# Substitutions in a minibinder against the molybdopterin synthase sulfur carrier subunit

The binder covered a face of the molybdopterin synthase sulfur carrier subunit from Alcaligenaceae made up of β-strands, neighbouring loops and the C-terminal tail. Phenylalanines and alanines formed a hydrophobic patch on the strands, bordered by charged and polar residues, while the tail offered a valine and exposed backbone. The 73-residue binder met this surface with its first two helices and the loop between them.

Target sequence: MPRQETNVANPATITVLYFAQVAELTGQRHESCPFDAPITGSDWLAQLEARFPQLAPVTRLKLAVNQYHVPHDTLIQPGDEVAVFEPVTGG

Starting binder: LSPKERLFRRKSEEAYEQVLAGAPLIKTEREAEIYAKFMARDAKERAGLDSPAAFSRAKNLHSGALMESLRRQ

Modelled complex:
């Protein structure tokens, strides 16, 4: 069985997953976004807020990168899977 | 129960209700596993409880509810 080491380079994108009310507010459950250089989660969330003002304030949202819950100052890199969800409510 | 365990129980119940509210928008088993894990982890972090067993029980409860929701869709 042939085995190719193709790093089919991510085409400078990330995969974004939107859960629950975030999916409702964005109108989609996932998307592939152009993404060619690392930026922080905070900067990325600001870009997301510009696209979807109804998400404001995005500082309330939680991020996971490659299924790890991360703080907003974590770098997001090309090829990452980024999940966005609202935190557990209440106290 | 300890104070942290009582808080985690309350946060887990809140997380469970939130998971049920989001369930209609979950369309794949992969999405369900991801969401169940994150919501259980967030409840654990908010309560400050370091209990792998409690986290696993909450995650499995969330996952079970989401898998049933998928089956009914």
């Amino acid at each position: 069985m042939p085995r190719q080491e193709t790093n089919v380079a991510n085409p400078a994108t990330i995969t974004v997953l939107y859960f629950a009310q975030v999916a409702e507010l964005t109108g989609q459950r996932h998307e592939s976004c152009p993404f060619d250089a690392p930026i922080t989660g905070s900067d990325w969330l600001a870009q997301l807020e510009a696209r979807f003002p109804q998400l404001a304030p995005v500082t309330r949202l939680k991020l996971a990168v490659n299924q790890y819950h991360v703080p907003h100052d974590t770098l997001i890199q090309p090829g990452d899977e980024v999940a966005v969800f609202e935190p557990v409510t209440g106290g | 129960l300890s104070p942290k365990e009582r808080l985690f129980r309350r946060k887990s119940e809140e997380a469970y209700e939130q998971v049920l509210a989001g369930a209609p928008l979950i369309k794949t088993e992969r999405e369900a596993e991801i969401y169940a894990k994150f919501m259980a982890r967030d409840a654990k972090e908010r309560a400050g409880l370091d209990s792998p067993a409690a986290f696993s029980r909450a995650k499995n409860l969330h996952s079970g509810a989401l898998m049933e929701s998928l089956r009914r869709q």

All structures and binding effects described here were computed and would need to be checked by experiment. Each round modified the baseline, meaning the best design up to that point.

## Round 1: Y35V and E45G

Together, Y35V and E45G in helix 2 produced a large predicted loss. Binder Tyr35 had rested against target Phe19, and binder Glu45 had hydrogen-bonded to target His69. The variant could not be placed reliably on the target. Valine lacks the reach of an aromatic ring, and glycine removes the side chain while loosening a helix, so either could have been responsible.

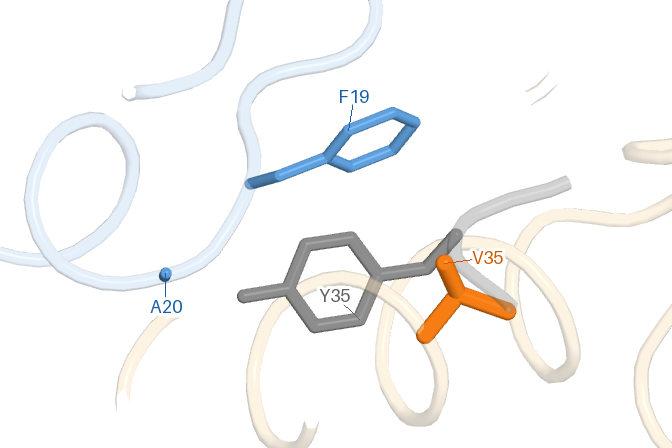
Y35V is shown with the old side chain in gray, the new one in orange, and target Phe19 and Ala20 in blue. These views use one predicted model apiece and draw its polar contacts as dashes; the text goes by what most predictions agree on, which may be fewer bonds.

## Round 2: F38W

F38W was predicted to impair binding severely. From helix 2, binder Phe38 had nestled against target Ala64, Gln67 and Phe85. No dependable complex emerged with tryptophan, whose larger ring may not have fitted this part of the patch.

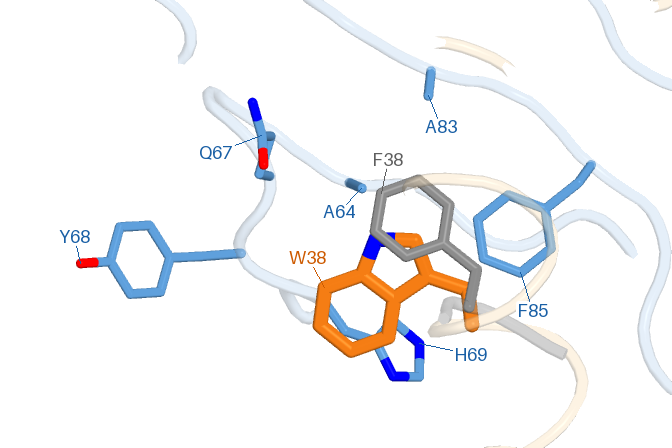
F38W is shown with target Ala64, Gln67, Tyr68, His69, Ala83 and Phe85.

## Round 3: R30W and K37D

The variant carrying R30W and K37D was predicted to bind much more weakly. On helix 2, Arg30 had formed a salt bridge with target Glu81, and Lys37 a hydrogen bond with target Gln67. The new binding geometry was uncertain. Exchanging these long, positive side chains for a bulky ring and a short acid plausibly disrupted both interactions.

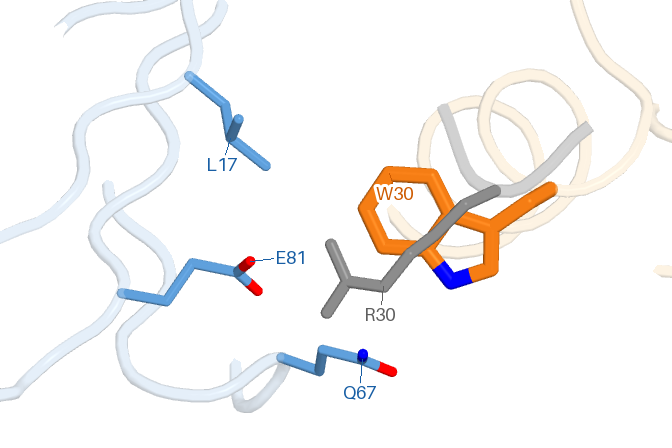
R30W is overlaid on the baseline pose near target Leu17, Gln67 and Glu81.

## Round 4: Y35K and A43Y

Combining Y35K with A43Y, both in helix 2, led to a large predicted loss. Binder Tyr35 had covered target Phe19, whereas binder Ala43 had only grazed target Val88. Lysine may have put a charge against a nonpolar surface, or tyrosine may have crowded the tail, but there was no trustworthy model to distinguish these explanations.

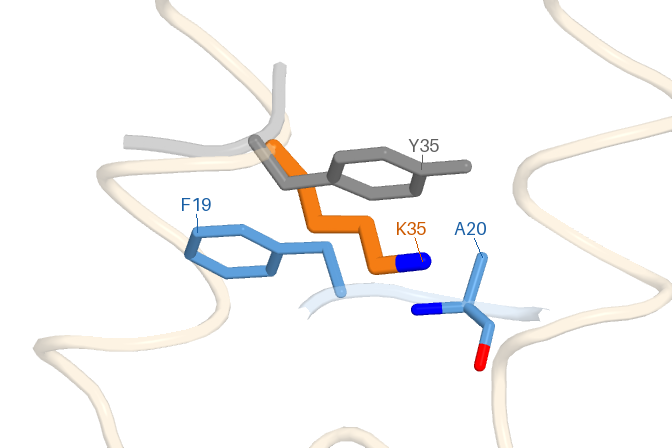
Y35K is superimposed on the baseline pose beside target Phe19 and Ala20.

## Round 5: Q18R

On its own, Q18R in helix 1 was predicted to weaken binding sharply. Binder Gln18 had hydrogen-bonded to the backbone of target Pro87 and Thr89, and the variant had no well-defined position on the target. A glutamine amide both donates and accepts hydrogen bonds, so the longer, donor-only arginine was probably a poor match for this stretch of tail.

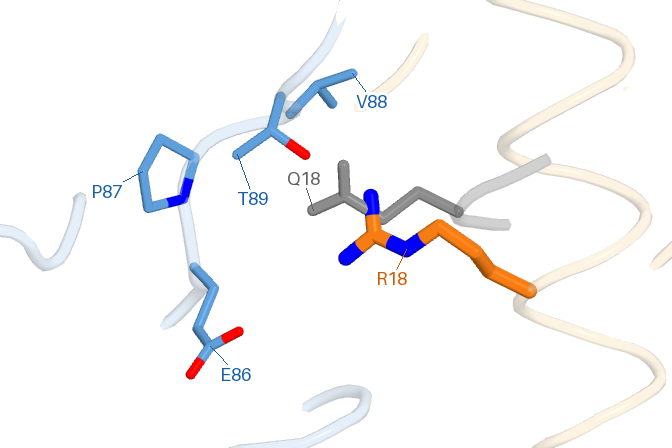
Q18R appears alongside target Glu86, Pro87, Val88 and Thr89.

## Round 6: E14W and R30V

A large predicted loss followed E14W and R30V. Glu14, in binder helix 1, had lightly brushed target Val88, Thr89 and Gly90. Valine could not replace the charge pairing of binder Arg30 with target Glu81, although tryptophan beside the tail might also have interfered. The modelled complex was too uncertain to interpret.

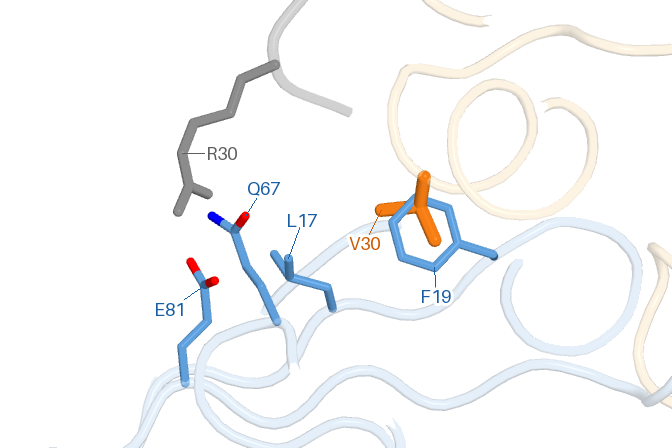
R30V is overlaid on the baseline pose with target Leu17, Phe19, Gln67 and Glu81.

## Round 7: L25Y and R30S

L25Y with R30S was predicted to impair binding greatly. Leu25, at the end of binder helix 1, had lain against target Ala20 and Glu24. Tyrosine may have been too large there, and serine could not sustain the salt bridge to target Glu81. The variant's own contacts could not be established.

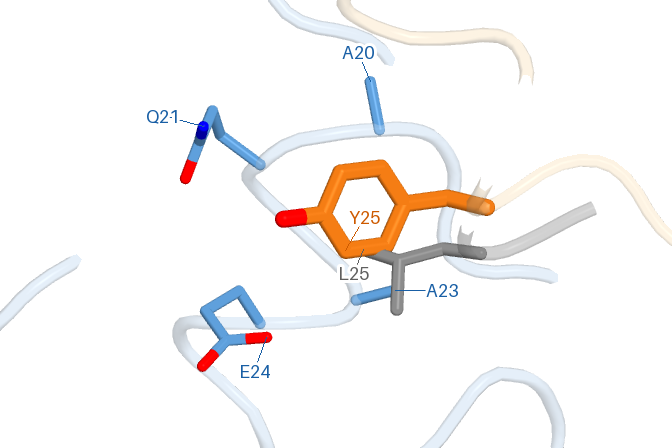
L25Y is shown near target Ala20, Gln21, Ala23 and Glu24.

## Round 8: E45F and R46K

With E45F and R46K in helix 2, the design was predicted to bind far more weakly. Binder Glu45 had hydrogen-bonded to target His69, and binder Arg46 to the backbone of target Val88. Phenylalanine has no equivalent polar group, and lysine keeps the charge of arginine with a different reach. No reliable structure showed which change mattered.

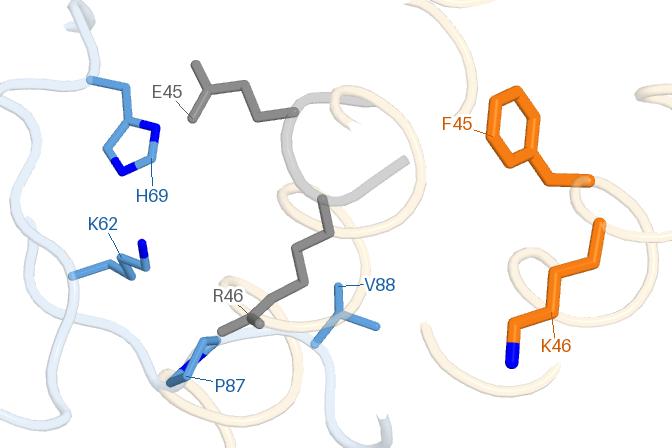
R46K and E45F are superimposed on the baseline pose near target Lys62, His69, Pro87 and Val88.

## Round 9: E14I and R30L

The pair E14I and R30L gave a large predicted loss. Hydrophobic side chains replaced binder Glu14, at the fringe of the target's tail, and binder Arg30, the partner of target Glu81. The binding mode was unresolved, but losing the salt bridge was again a plausible contributor.

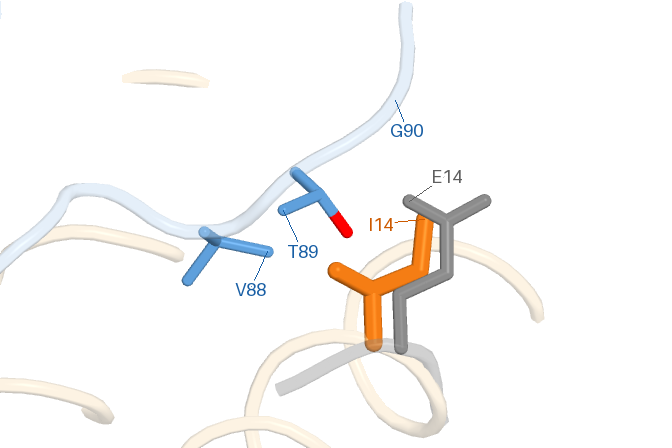
E14I is overlaid on the baseline pose beside target Val88, Thr89 and Gly90.

## Round 10: F38Y and M39I

Predicted binding fell steeply with F38Y and M39I, neighbours in helix 2. Binder Phe38 had occupied the patch around target Ala64 and Phe85, while binder Met39 had leaned on target Val88. The variant could not be positioned with confidence. Burying a hydroxyl, or replacing flexible methionine with a β-branched residue, could each have disturbed the fit.

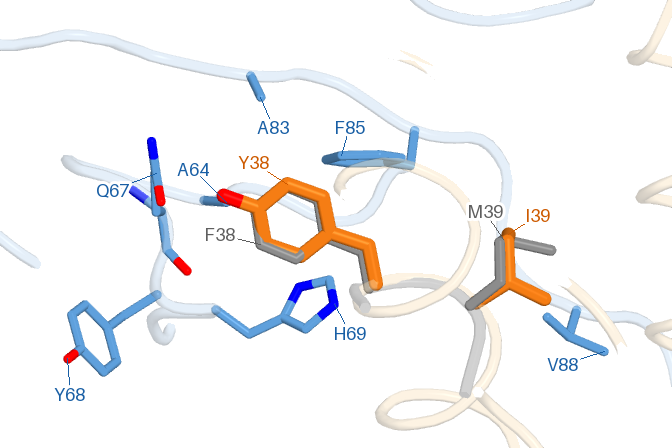
F38Y and M39I are shown with target residues including Ala64, Gln67, Phe85 and Val88.

## Round 11: I26V and M39I

I26V combined with M39I was predicted to impair binding severely. Ile26, in the binder's loop, had touched target Phe19, and binder Met39 had met target Val88. Both positions stayed hydrophobic, yet no convincing complex resulted, suggesting that length or shape mattered at one or both. The starting design remained the baseline.

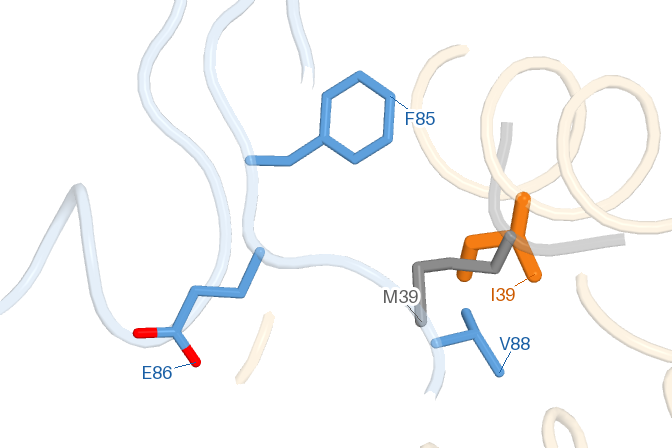
M39I appears with target Phe85, Glu86 and Val88.

## Round 12: R46Q

R46Q in helix 2 produced a large predicted gain. Binder Gln46 hydrogen-bonded to the backbone of target Val88 just as arginine had, and binder Glu14 now settled against target Gly90. These small contact changes did not fully explain the size of the effect. A neutral amide may have kept the bond while avoiding repulsion from nearby target Lys62. R46Q was carried forward into the baseline.

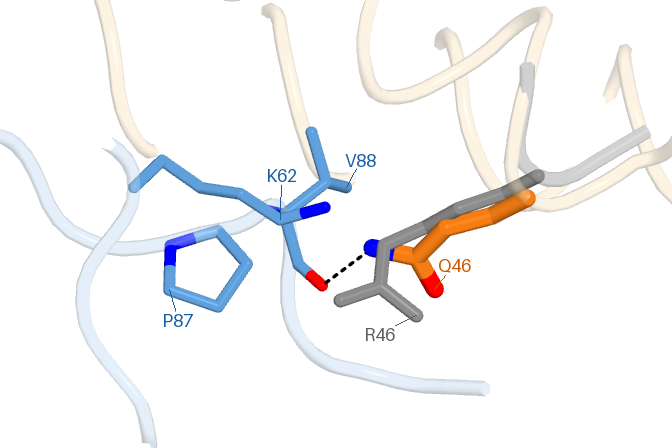
R46Q is shown beside target Lys62, Pro87 and Val88.

## Round 13: F38V

The F38V variant was predicted to bind much more weakly than the new baseline. Binder Phe38 had contacted target Ala64, Gln67, Ala83 and Phe85, of which valine reached only Ala64 and Phe85. Packing also disappeared between binder Met39 and target Val88, and between binder Asp42 and target Pro87, although binder Ile34 picked up target Leu17. Valine probably left the patch underfilled and loosened the hold on the tail.

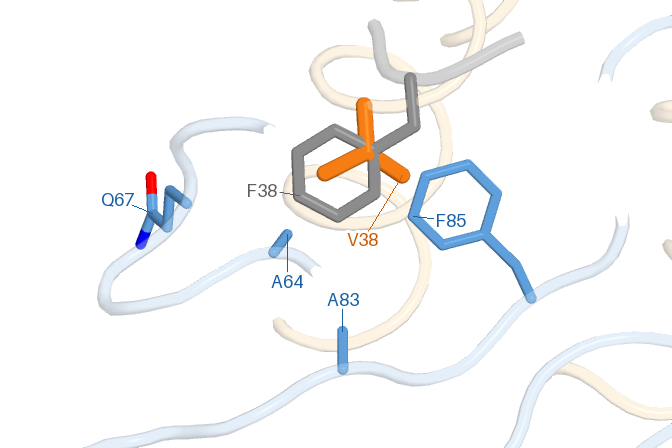
F38V is shown against target Ala64, Gln67, Ala83 and Phe85.

## Round 14: G22A and I34L

G22A together with I34L was predicted to improve binding. In helix 1, Ala22 rested on target Ala20, which glycine had scarcely reached. In helix 2, Leu34 kept the contact with target Gln67 but gave up that with target Phe19. Both new residues favor helices more than those they replaced, so the benefit may have come from helix stability as well as packing. Their effects were not separated, and both joined R46Q in the baseline.

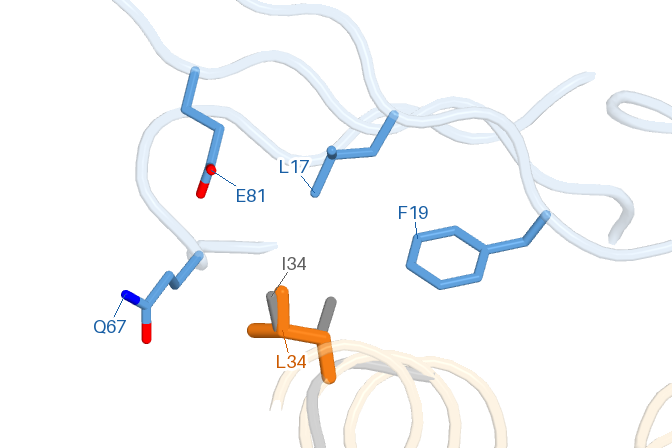
I34L appears among target Leu17, Phe19, Gln67 and Glu81.

## Round 15: R10P and I26K

Introducing R10P and I26K caused a large predicted loss. Binder Arg10 had made no consistent contact with the target, but proline there could have distorted helix 1. In the loop, lysine replaced the isoleucine that had lain on target Phe19. Both explanations stayed tentative because the variant's placement was unreliable.

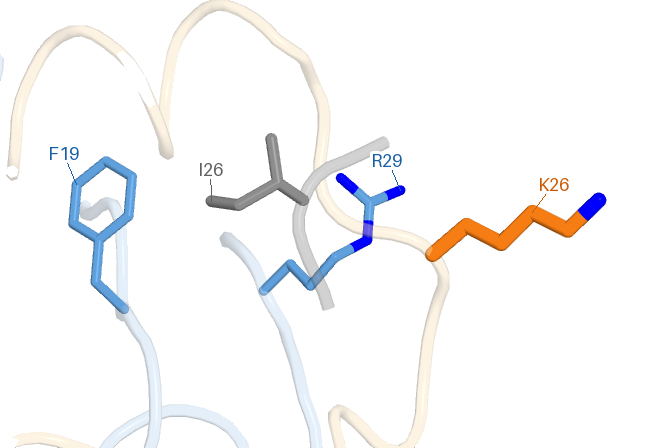
I26K is superimposed on the baseline pose near target Phe19 and Arg29.

## Round 16: F38Y

F38Y alone was predicted to impair binding. Tyrosine preserved the ring's contacts with target Phe19, Ala64, Gln67, Ala83 and Phe85, adding a hydrogen bond to the Gln67 backbone and another from its own backbone to target His69. Binder Glu45 also came to rest on that histidine. However, binder Glu31 lost contact with target Phe19, and binder Lys37 lost its bond to the backbone of target Gln67. The hydroxyl may simply have displaced the lysine while costing energy to bury.

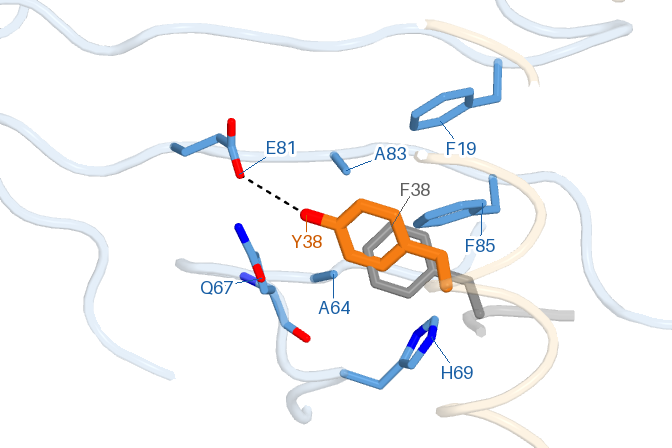
F38Y is shown with target residues including Phe19, Ala64, Gln67, His69 and Phe85.

## Round 17: K11H and R30P

K11H and R30P resulted in a large predicted loss. Lys11 in binder helix 1 had hydrogen-bonded to the backbone of target Gly90, and binder Arg30 had paired with target Glu81. Neither replacement held a consistent contact. Target Phe19 gained binder Leu34 but lost binder Ile26, and binder Lys37 released the backbone of target Gln67. Proline may also have altered the start of helix 2.

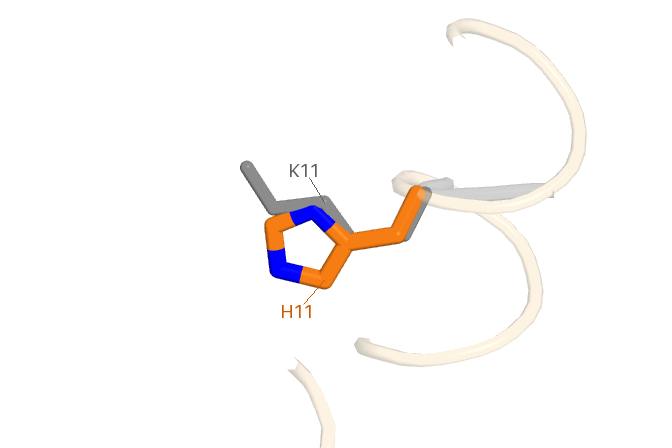
K11H is shown with the baseline binder laid onto the new pose and no target residue near enough to draw.

## Round 18: R30L and D42I

The design with R30L and D42I was predicted to bind far more weakly. Binder Leu30 lost the link to target Glu81. In helix 2, Asp42 had formed a salt bridge with target Lys62 and a hydrogen bond to the backbone of target Val88, whereas isoleucine offered only packing, against target Lys62, His69, Phe85 and Val88. Binder Ala22, Ile26 and Gln46 also lost their contacts, although binder Leu34 reached target Phe19. Nonpolar packing apparently could not compensate for the missing polar interactions.

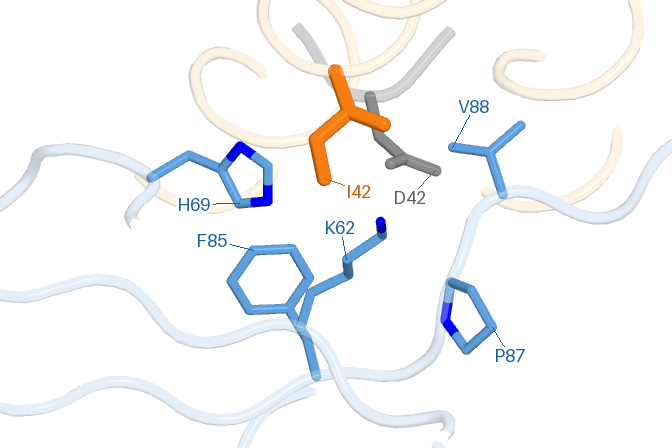
D42I appears with target Lys62, His69, Phe85, Pro87 and Val88.

## The final design

The best design came from round 14. It carried G22A, I34L and R46Q and was predicted to bind much more tightly than the starting binder, with a confidently modelled interface.

Final binder: LSPKERLFRRKSEEAYEQVLAAAPLIKTEREAELYAKFMARDAKEQAGLDSPAAFSRAKNLHSGALMESLRRQ

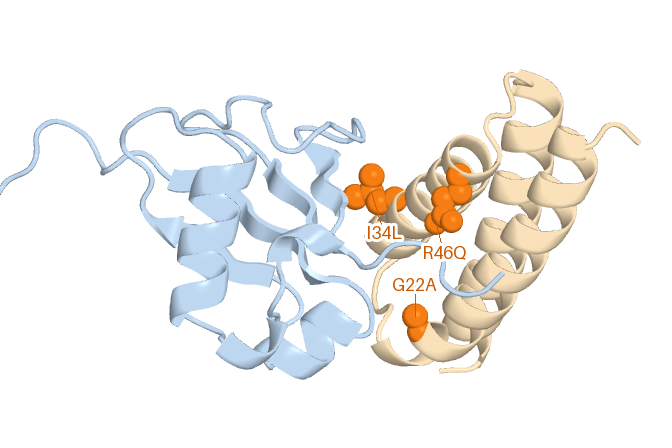
The final complex is shown with the target in pale blue, the binder in pale orange, and side chains that differ from the start as orange spheres.

## What this target wants from a binder

The predictions favored phenylalanine at binder position 38, on the patch formed by target Phe19, Ala64, Ala83 and Phe85. Tryptophan, valine and tyrosine each gave a predicted loss alone, suggesting a need for a nonpolar ring of this size. Around it, the best model placed binder Ala22, Leu25, Ile26 and Tyr35 over target Phe19 and Ala20, binder Leu34 on target Gln67, and binder Ala15 and Met39 on target Val88.

Along the target's tail, the predictions favored neutral amides that hydrogen-bond to backbone. Glutamine outperformed arginine at both binder positions 18 and 46 in single substitutions. Binder Lys11 and Asp42 also bonded to this backbone.

At the rim, the favored design kept complementary charges: binder Arg30 with target Glu81, binder Glu31 with target Arg29, and binder Asp42 with target Lys62. This evidence was less direct, because Glu31 was never varied and the others changed only alongside another substitution. With the same caution about paired changes, the predictions argued against removing salt bridges, putting proline or glycine in the helices, and shortening or charging binder residues 26 and 35.